Engineer: A threonine in one of the target's loops sits cradled by the antibody's light chain. The target is a pyocin knob domain-containing protein from Phocaeicola plebeius, possibly just one domain of it.

Target sequence: MGGLLGINPSWLRWKGVLEIEVDVNTIIEPGIYQILSSHTGNNKPPIFGLLEVYGDEKGANITVQRVTSFTTNTSVQRVKSSANNWTQWE

Starting antibody Fv: VH: EVQLVQSGPEVKKPGASIKVSCRASGYNFIGHGITWVRQAPGQGLEWMGWILIFERYTNSAQKFQGRVTMTTDTSTSTAYMEVRSLRSDDTAVYYCARDQDEFSGQPSAGYWGQGTLVTVSS VL: DIVMTQSPLSLPVTLGQPASISCRSSRGLVNSNGNSYLNWFQQRPGQSPRRLIHNASNRDSGVPDRFSGSGSRTDFTLKISRVEAEDVGVYYCMQTFKHRPTFGQGTKVEIK

Backbone model:
């Protein structure tokens, strides 16, 4: 069941460690991932650590990606619109 | 000075296991990954696996999955690689290596241990 | 896994002359930021390997400037501008683009 805002409990699911060559633009299935410091793929964030993905499972509407650093007190995020455009990491 | 000092040579029978140690000094142990590489007699270098200590991530070459375990003991700054179900074609010199930069994560093997000869014979 | 192919596998050279070793990958090793995930190693007889070049062209500290790396995408070259006796050994390329790094077969450099 969705909660008050349609949030699905599957958004808390551990999805695993990203393969380092994956283009981060393709990671739209909601859940919790780890992005390694060794990531080589396109569109990688400027930090590494915990990657949280929010939105619908098919990415048809809004997808939010947020990375929280394992080594510093920082995070960055970006959003994909339904037009399949990503904002910058900030 | 960065140093990686490995355990001494070993002789094992097929079916046994071996645990090679790699004691590190001269740097921030958890800030760097450890890469394991082996070299059979007269052969080239073969990547076996790596461990990112801070990130708690390991990966290994497909041929070793299921029989290689990489661990660390941060209190002694020591990395370990265990190879189970040894076969005669596992005879090789086994190396540990440290990546170059702190928290870079790249398994580029900038510093190498002296190697550990493991001989598997019946 | 990414296959790394070196040529030649054996390279007899004359002292003081240049030498060139090629490494080709089965897939591109450069990301959109221009980083090249290709490294070169030297293994002298009886010794542990030593890294010479990282990021395809960046010489490691303490490596003589007669060693240089170049190339991009799938084709990479290690050059020794003037071969010295101490350069005898086996040279390997290695990619770190995918999470399972792989080495080339090695190129044995000998003085003829």
């Amino acid at each position: 069941m969705g909660g008050l805002l349609g949030i699905n409990p599957s958004w808390l699911r551990w999805k695993g460690v990203l393969e380092i060559e994956v283009d981060v633009n393709t990671i739209i299935e909601p859940g919790i991932y780890q992005i390694l410091s060794s990531h080589t793929g396109n569109n990688k964030p400027p930090i590494f650590g915990l990657l949280e993905v929010y939105g619908d499972e098919k990415g048809a509407n809004i997808t939010v990606q947020r990375v929280t650093s394992f080594t510093t007190n920082t995070s960055v995020q970006r959003v994909k619109s339904s037009a399949n455009n990503w904002t910058q990491w900030e | 000075e960065v140093q990686l000092v490995q355990s001494g040579p070993e002789v094992k029978k097929p079916g046994a296991s071996i645990k090679v140690s790699c004691r590190a000094s001269g740097y921030n142990f958890i800030g760097h990954g450890i890469t394991w590489v082996r070299q059979a007699p007269g052969q080239g270098l073969e990547w076996m696996g790596w461990i990112l200590i801070f990130e708690r991530y390991t990966n290994s070459a497909q041929k070793f999955q299921g029989r290689v375990t990489m661990t660390t003991d941060t209190s002694t700054s020591t990395a370990y690689m265990e190879v189970r179900s040894l076969r005669s074609d596992d005879t090789a010199v086994y190396y540990c290596a440290r990546d170059q930069d702190e928290f870079s994560g790249q398994p580029s093997a900038g510093y190498w241990g002296q190697g550990t000869l493991v001989t598997v014979s019946s | 896994d990414i296959v790394m192919t070196q040529s030649p596998l054996s390279l007899p050279v004359t002292l003081g002359q240049p030498a060139s070793i090629s490494c080709r990958s089965s897939r591109g090793l450069v990301n959109s930021n221009g980083n090249s995930y290709l490294n070169w190693f030297q293994q002298r007889p009886g010794q542990s390997p030593r890294r010479l070049i990282h990021n395809a062209s960046n010489r490691d500290s303490g490596v003589p400037d007669r060693f240089s790396g170049s190339g991009s995408r799938t084709d990479f070259t290690l050059k020794i501008s003037r071969v010295e006796a101490e350069d005898v050994g086996v040279y390997y390329c290695m990619q770190t683009f995918k999470h399972r790094p792989t080495f080339g077969q090695g190129t044995k450099v000998e003085i003829k």

Analyst: That threonine is T40, numbering sequentially along each chain. The light chain covers it and nearby I20, E21 and N42, while the heavy chain meets the target around L36, S37 and F48. All structures and outcomes here are computed predictions, unchecked by experiment.

Engineer: Light H99, in CDR-L3, rests against target I20. Is H99Y harmful or helpful?

Analyst: Neither, by prediction. Tyrosine rests on I20 too, so the larger ring seems to add nothing. The baseline, our best design so far, stays unchanged.

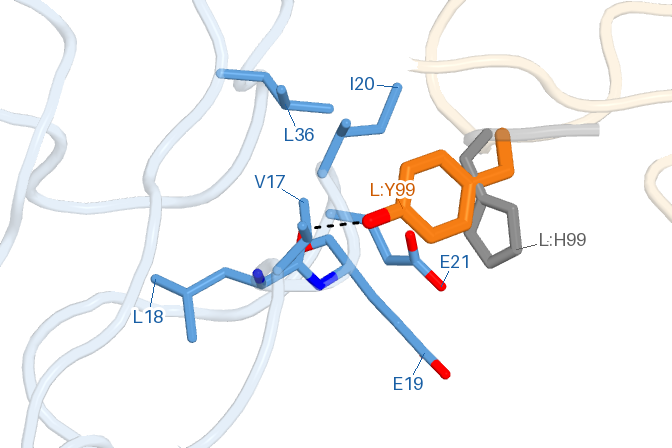
Light H99Y near target V17 through E21 and L36, with the old side chain gray, the new one orange and target residues blue. Here and below, any dashes link polar atoms that lie close in one sampled model; only those that persist from model to model count as bonds in the text.

Engineer: Light N31, in CDR-L1, hydrogen-bonds to the backbone of target T40. Does N31H improve binding?

Analyst: No, it is a predicted regression, and the model cannot place the antibody confidently. A bulkier ring may be unable to reproduce the amide's bonding geometry.

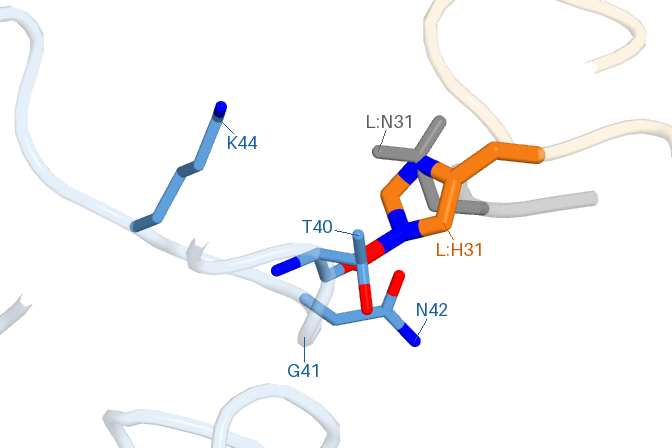
Light N31H with target T40, G41, N42 and K44.

Engineer: Heavy F54, in CDR-H2, lies against target F70 and T71. After F54N, does binding go down?

Analyst: No, it is expected to stay level. Asparagine keeps T71 and loses F70, which suggests the aromatic contact contributes little. The swap is not kept.

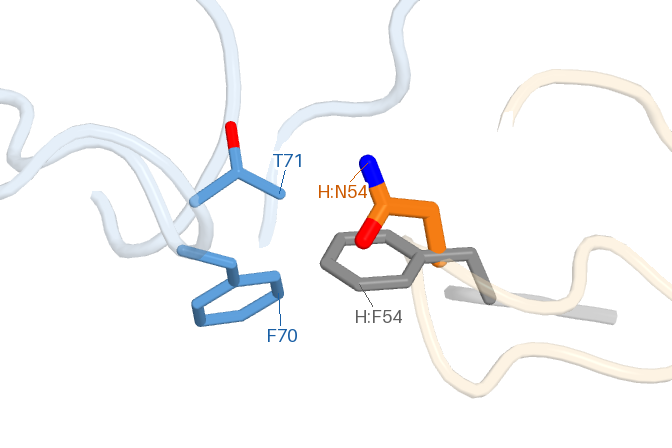
Heavy F54N beside target F70 and T71.

Engineer: Heavy F103, in CDR-H3, also touches target T71. Does F103Y hurt or help?

Analyst: Neither, in the model. Tyrosine leans on target F48 instead, apparently trading one contact for a comparable one. F103 stays.

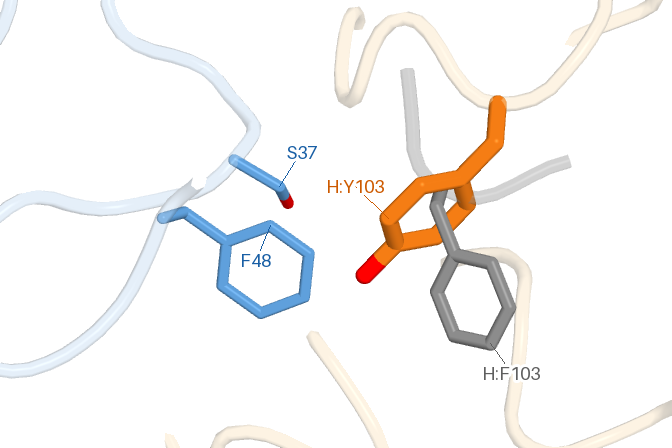
Heavy F103Y near target S37 and F48, with the old binder laid onto the new pose.

Engineer: Light S32 nestles against target N42, hydrogen-bonding through both backbone and side chain. Is S32R an improvement?

Analyst: No, predicted binding is neither better nor worse. Arginine keeps the packing and backbone bond but loses the side-chain bond. Elsewhere, light H99 gains a hydrogen bond to target E19, perhaps compensating. The baseline stands.

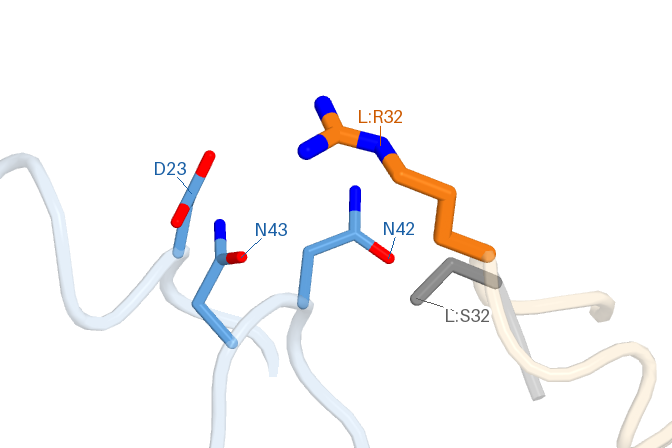
Light S32R with target D23, N42 and N43.

Engineer: Heavy Y57, in CDR-H2, covers target V17 and L36. Does binding fall with Y57H?

Analyst: No, it holds steady in the prediction. Histidine covers the same residues, so a smaller ring seems sufficient, although heavy E55 loses its backbone hydrogen bond to target Q34. We keep Y57.

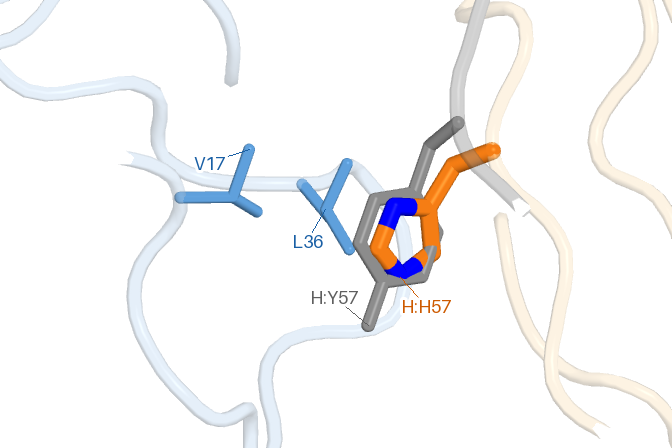
Heavy Y57H beside target V17 and L36.

Engineer: And Y57F, on that same V17 and L36 patch: harmful or helpful?

Analyst: Neither, the model suggests. Phenylalanine keeps both contacts, and the bond from light H99 to target E19 appears here too. The ring's packing probably matters more than the hydroxyl. The baseline is unchanged.

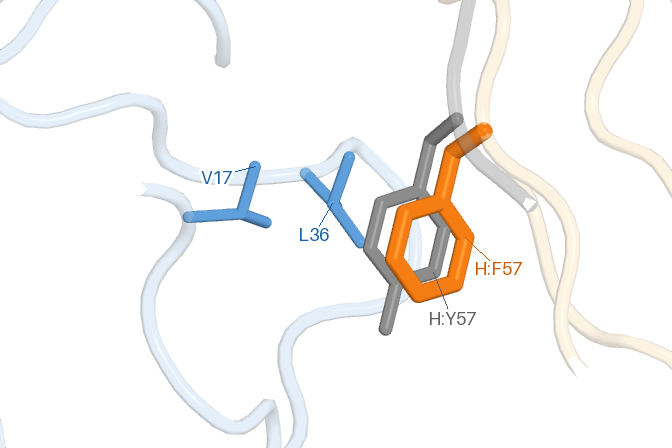
Heavy Y57F beside target V17 and L36.

Engineer: Light Y37, in CDR-L1, presses against target T40. Does Y37L make a better binder?

Analyst: No, it is predicted to be worse, with no dependable docking arrangement. Leucine is hydrophobic but shorter and branched, and may not support T40 as a flat ring does.

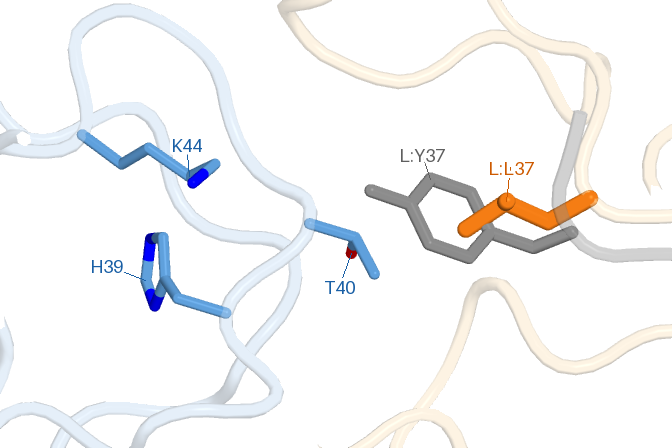
Light Y37L with target H39, T40 and K44.

Engineer: Back to light S32 and its bonds to target N42. Does binding drop after S32N?

Analyst: No, it is predicted to rise instead. Asparagine keeps the packing and backbone bond at N42, gives up the side-chain bond there, and hydrogen-bonds to both backbone and side chain of target N43. An amide can donate and accept, which likely suits this polar loop where arginine offers no gain. Heavy E55 loses its bond to Q34, but this variant becomes the baseline.

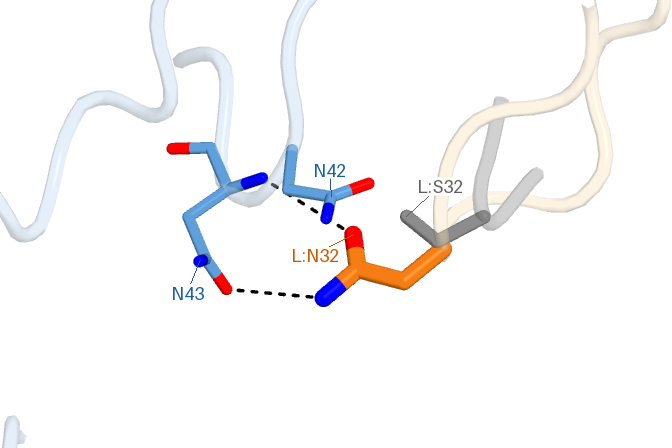
Light S32N beside target N42 and N43.

Engineer: Next door, light N33 only grazes target K44. Is N33L harmful or helpful?

Analyst: Helpful, by prediction. Leucine settles against K44. Lysine has a long hydrocarbon stem beneath its charged tip, which plausibly gives a nonpolar partner something to lie on. N33L joins the baseline.

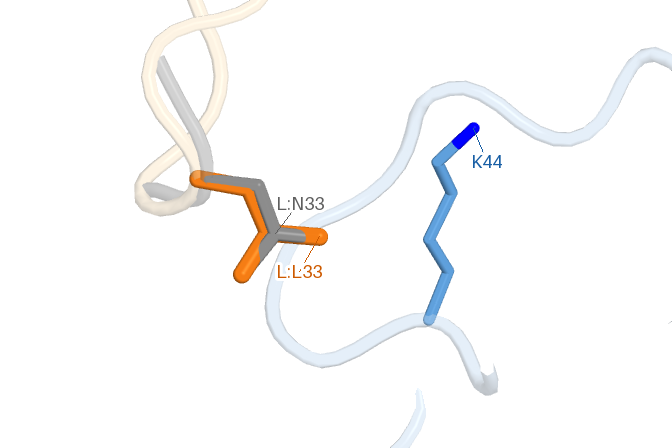
Light N33L beside target K44.

Engineer: Heavy Q106, in CDR-H3, contacts target S38 and hydrogen-bonds to its backbone. Does Q106G improve matters?

Analyst: No, computed binding is about the same. Glycine hardly reaches S38, so the glutamine's bond appears dispensable. Even so, Q106 stays.

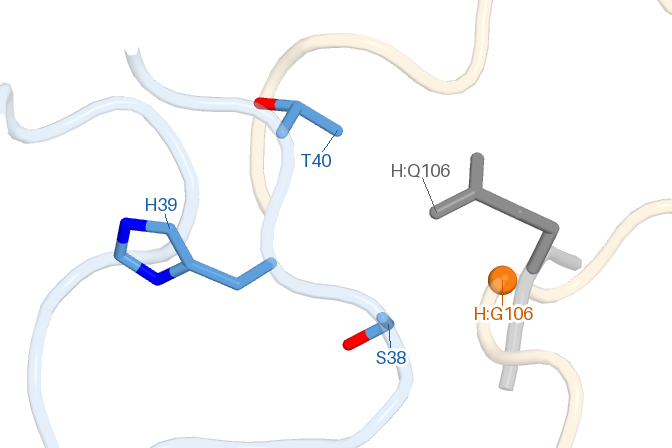
Heavy Q106G with target S38, H39 and T40.

Engineer: Light N31 bonds to target T40's backbone, and light Y37 leans on that threonine. With N31S/Y37E, does binding go down?

Analyst: Yes, steeply, in the prediction. Neither new residue holds a steady target contact, and the antibody shifts. Heavy L52 loses L36, heavy Y57 loses V17, and heavy Q106 loses its bond to S38. The grip on T40 may position both chains, but we cannot divide the blame between these swaps.

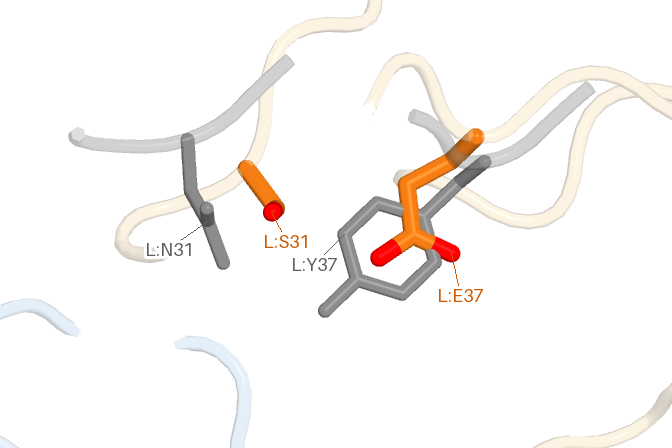
Light N31S/Y37E, with the old binder laid onto the new pose and no target residue close enough to draw.

Engineer: Heavy E55, in CDR-H2, fits against target L36, S37 and F48, hydrogen-bonding to S37's backbone and side chain. Does E55I hurt or help?

Analyst: It is predicted to hurt badly, and no convincing complex emerges. Isoleucine might seem suited to L36 and F48, but its side chain cannot accept hydrogen bonds from S37, which is the likely problem.

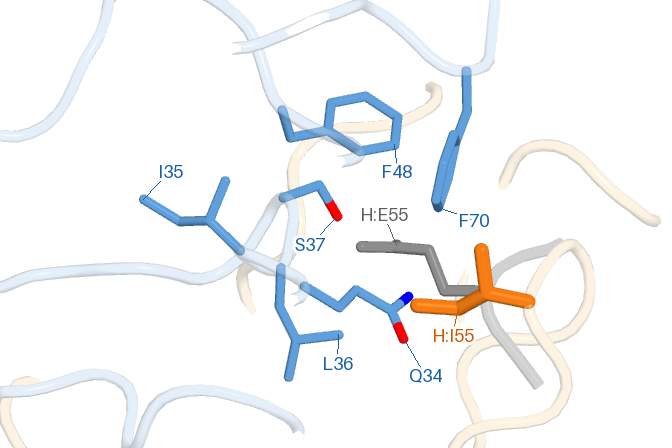
Heavy E55I laid onto the earlier design's pose, with target Q34 through S37, F48 and F70.

Engineer: Light R100, in CDR-L3, has no lasting contact with the target. Is R100P an improvement?

Analyst: Yes, a predicted improvement, and it enters the baseline. Proline makes no steady contact either, and a bond from light H99 to target E19, present in the preceding baseline, disappears. The contacts do not explain the gain. Proline might stiffen the loop usefully, but that is conjecture.

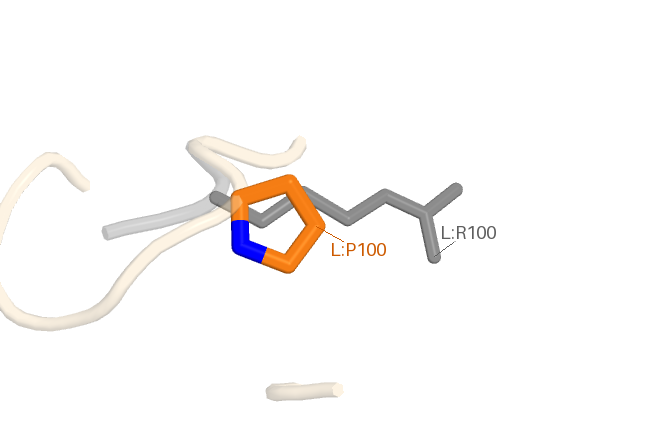
Light R100P, with no target residue close enough to draw.

Engineer: Heavy E55 still holds target L36, S37 and F48, and its backbone bonds to Q34 again. Does binding decline with E55M?

Analyst: Yes, the modelled decline is large, and the placement becomes uncertain. Methionine is flexible and roughly as long as glutamate, yet fares poorly like isoleucine. That points to the carboxylate's bonds with S37, beyond simply filling the space.

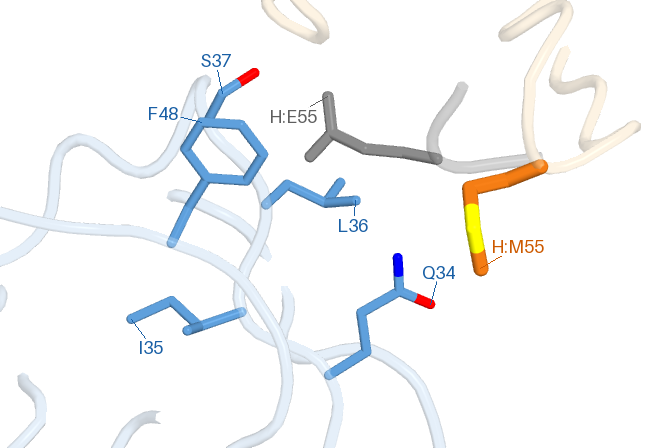
Heavy E55M laid onto the earlier design's pose, with target Q34 through S37 and F48.

Engineer: Light N31 still bonds to the backbone of target T40. Is N31D harmful or helpful?

Analyst: Very harmful, by prediction, leaving no trustworthy bound arrangement. Aspartate has nearly the same shape, but is charged and lacks the amide's donor group. Taken with histidine, this suggests the position needs a hydrogen-bond donor of just the right size.

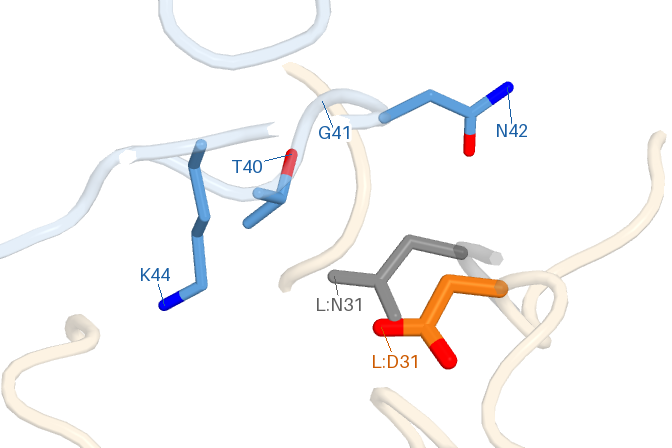
Light N31D laid onto the earlier design's pose, with target T40, G41, N42 and K44.

Engineer: Heavy F54 remains on target F70 and T71. Does F54L improve binding?

Analyst: No, it is expected to be neither better nor worse. Leucine moves over to target F48. As with asparagine, the position seems tolerant, and the baseline keeps F54.

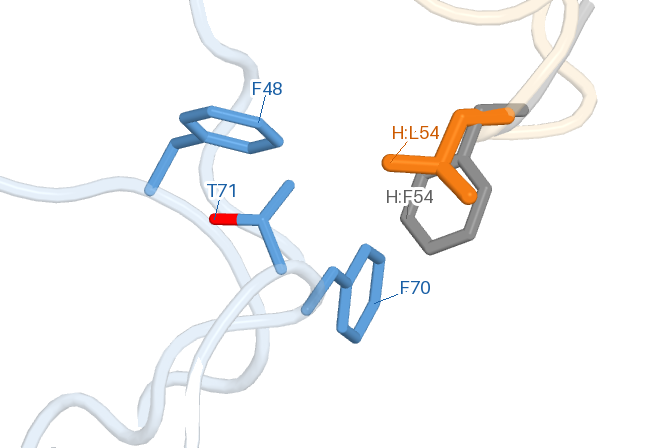
Heavy F54L with target F48, F70 and T71.

Engineer: With heavy F54 on target F70 and T71, and light H99 on target I20, does binding go down after heavy F54L/light H99L?

Analyst: No, it goes up in the prediction, and both swaps are kept. Heavy L54 again meets F48, and light L99 sits on I20. Since F54L alone changes little, H99L is implicated, though it may depend on its partner. An aliphatic side chain may fit isoleucine better than histidine or tyrosine does.

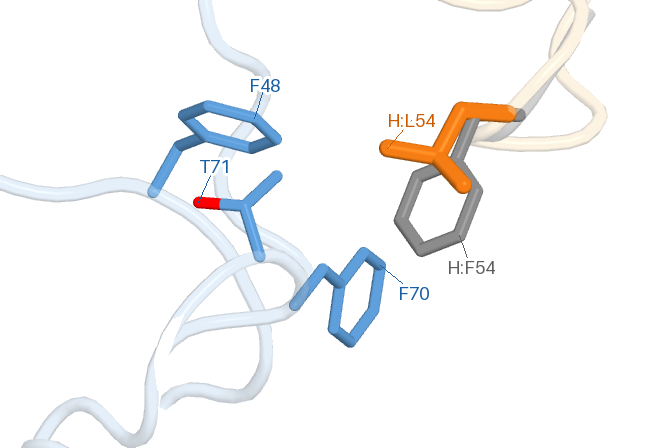
Heavy F54L from the paired variant, with target F48, F70 and T71.

Engineer: Which design is best overall?

Analyst: That last variant, carrying heavy F54L and light S32N/N33L/H99L/R100P. It is predicted to bind far better than the start, with a confidently modelled interface.

Final sequences: VH: EVQLVQSGPEVKKPGASIKVSCRASGYNFIGHGITWVRQAPGQGLEWMGWILILERYTNSAQKFQGRVTMTTDTSTSTAYMEVRSLRSDDTAVYYCARDQDEFSGQPSAGYWGQGTLVTVSS VL: DIVMTQSPLSLPVTLGQPASISCRSSRGLVNNLGNSYLNWFQQRPGQSPRRLIHNASNRDSGVPDRFSGSGSRTDFTLKISRVEAEDVGVYYCMQTFKLPPTFGQGTKVEIK

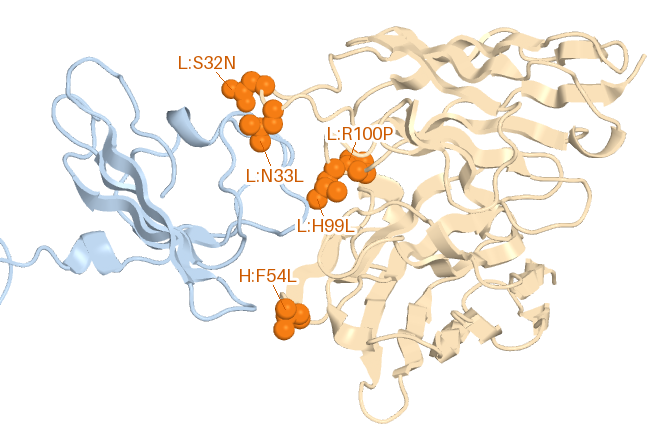
The whole final complex, with the target pale blue, the binder pale orange and side chains that differ from the start as orange spheres.

Engineer: So what does this target want from a binder?

Analyst: The predictions favor two anchors. One is glutamate at heavy 55, bonding to target S37. The other surrounds target T40, with asparagine at light 31 and tyrosine at light 37, joined by light F97. Beside them, they favor an amide at light 32 for target N42 and N43, leucine at light 33 for K44, and proline at light 100. Leucine at light 99 suits I20, at least alongside heavy L54.

Heavy W50 on S38, heavy L52 on L36, light F97 and the final salt bridge from light K98 to E21 are part of the modelled interface, but no variant tests them. Heavy 57 accepts each ring tried, and heavy 54, 103 and 106 tolerate their swaps. The predictions argue against a hydrophobic replacement at heavy 55, a ring or an acid at light 31, and losing the aromatic side chain at light 37.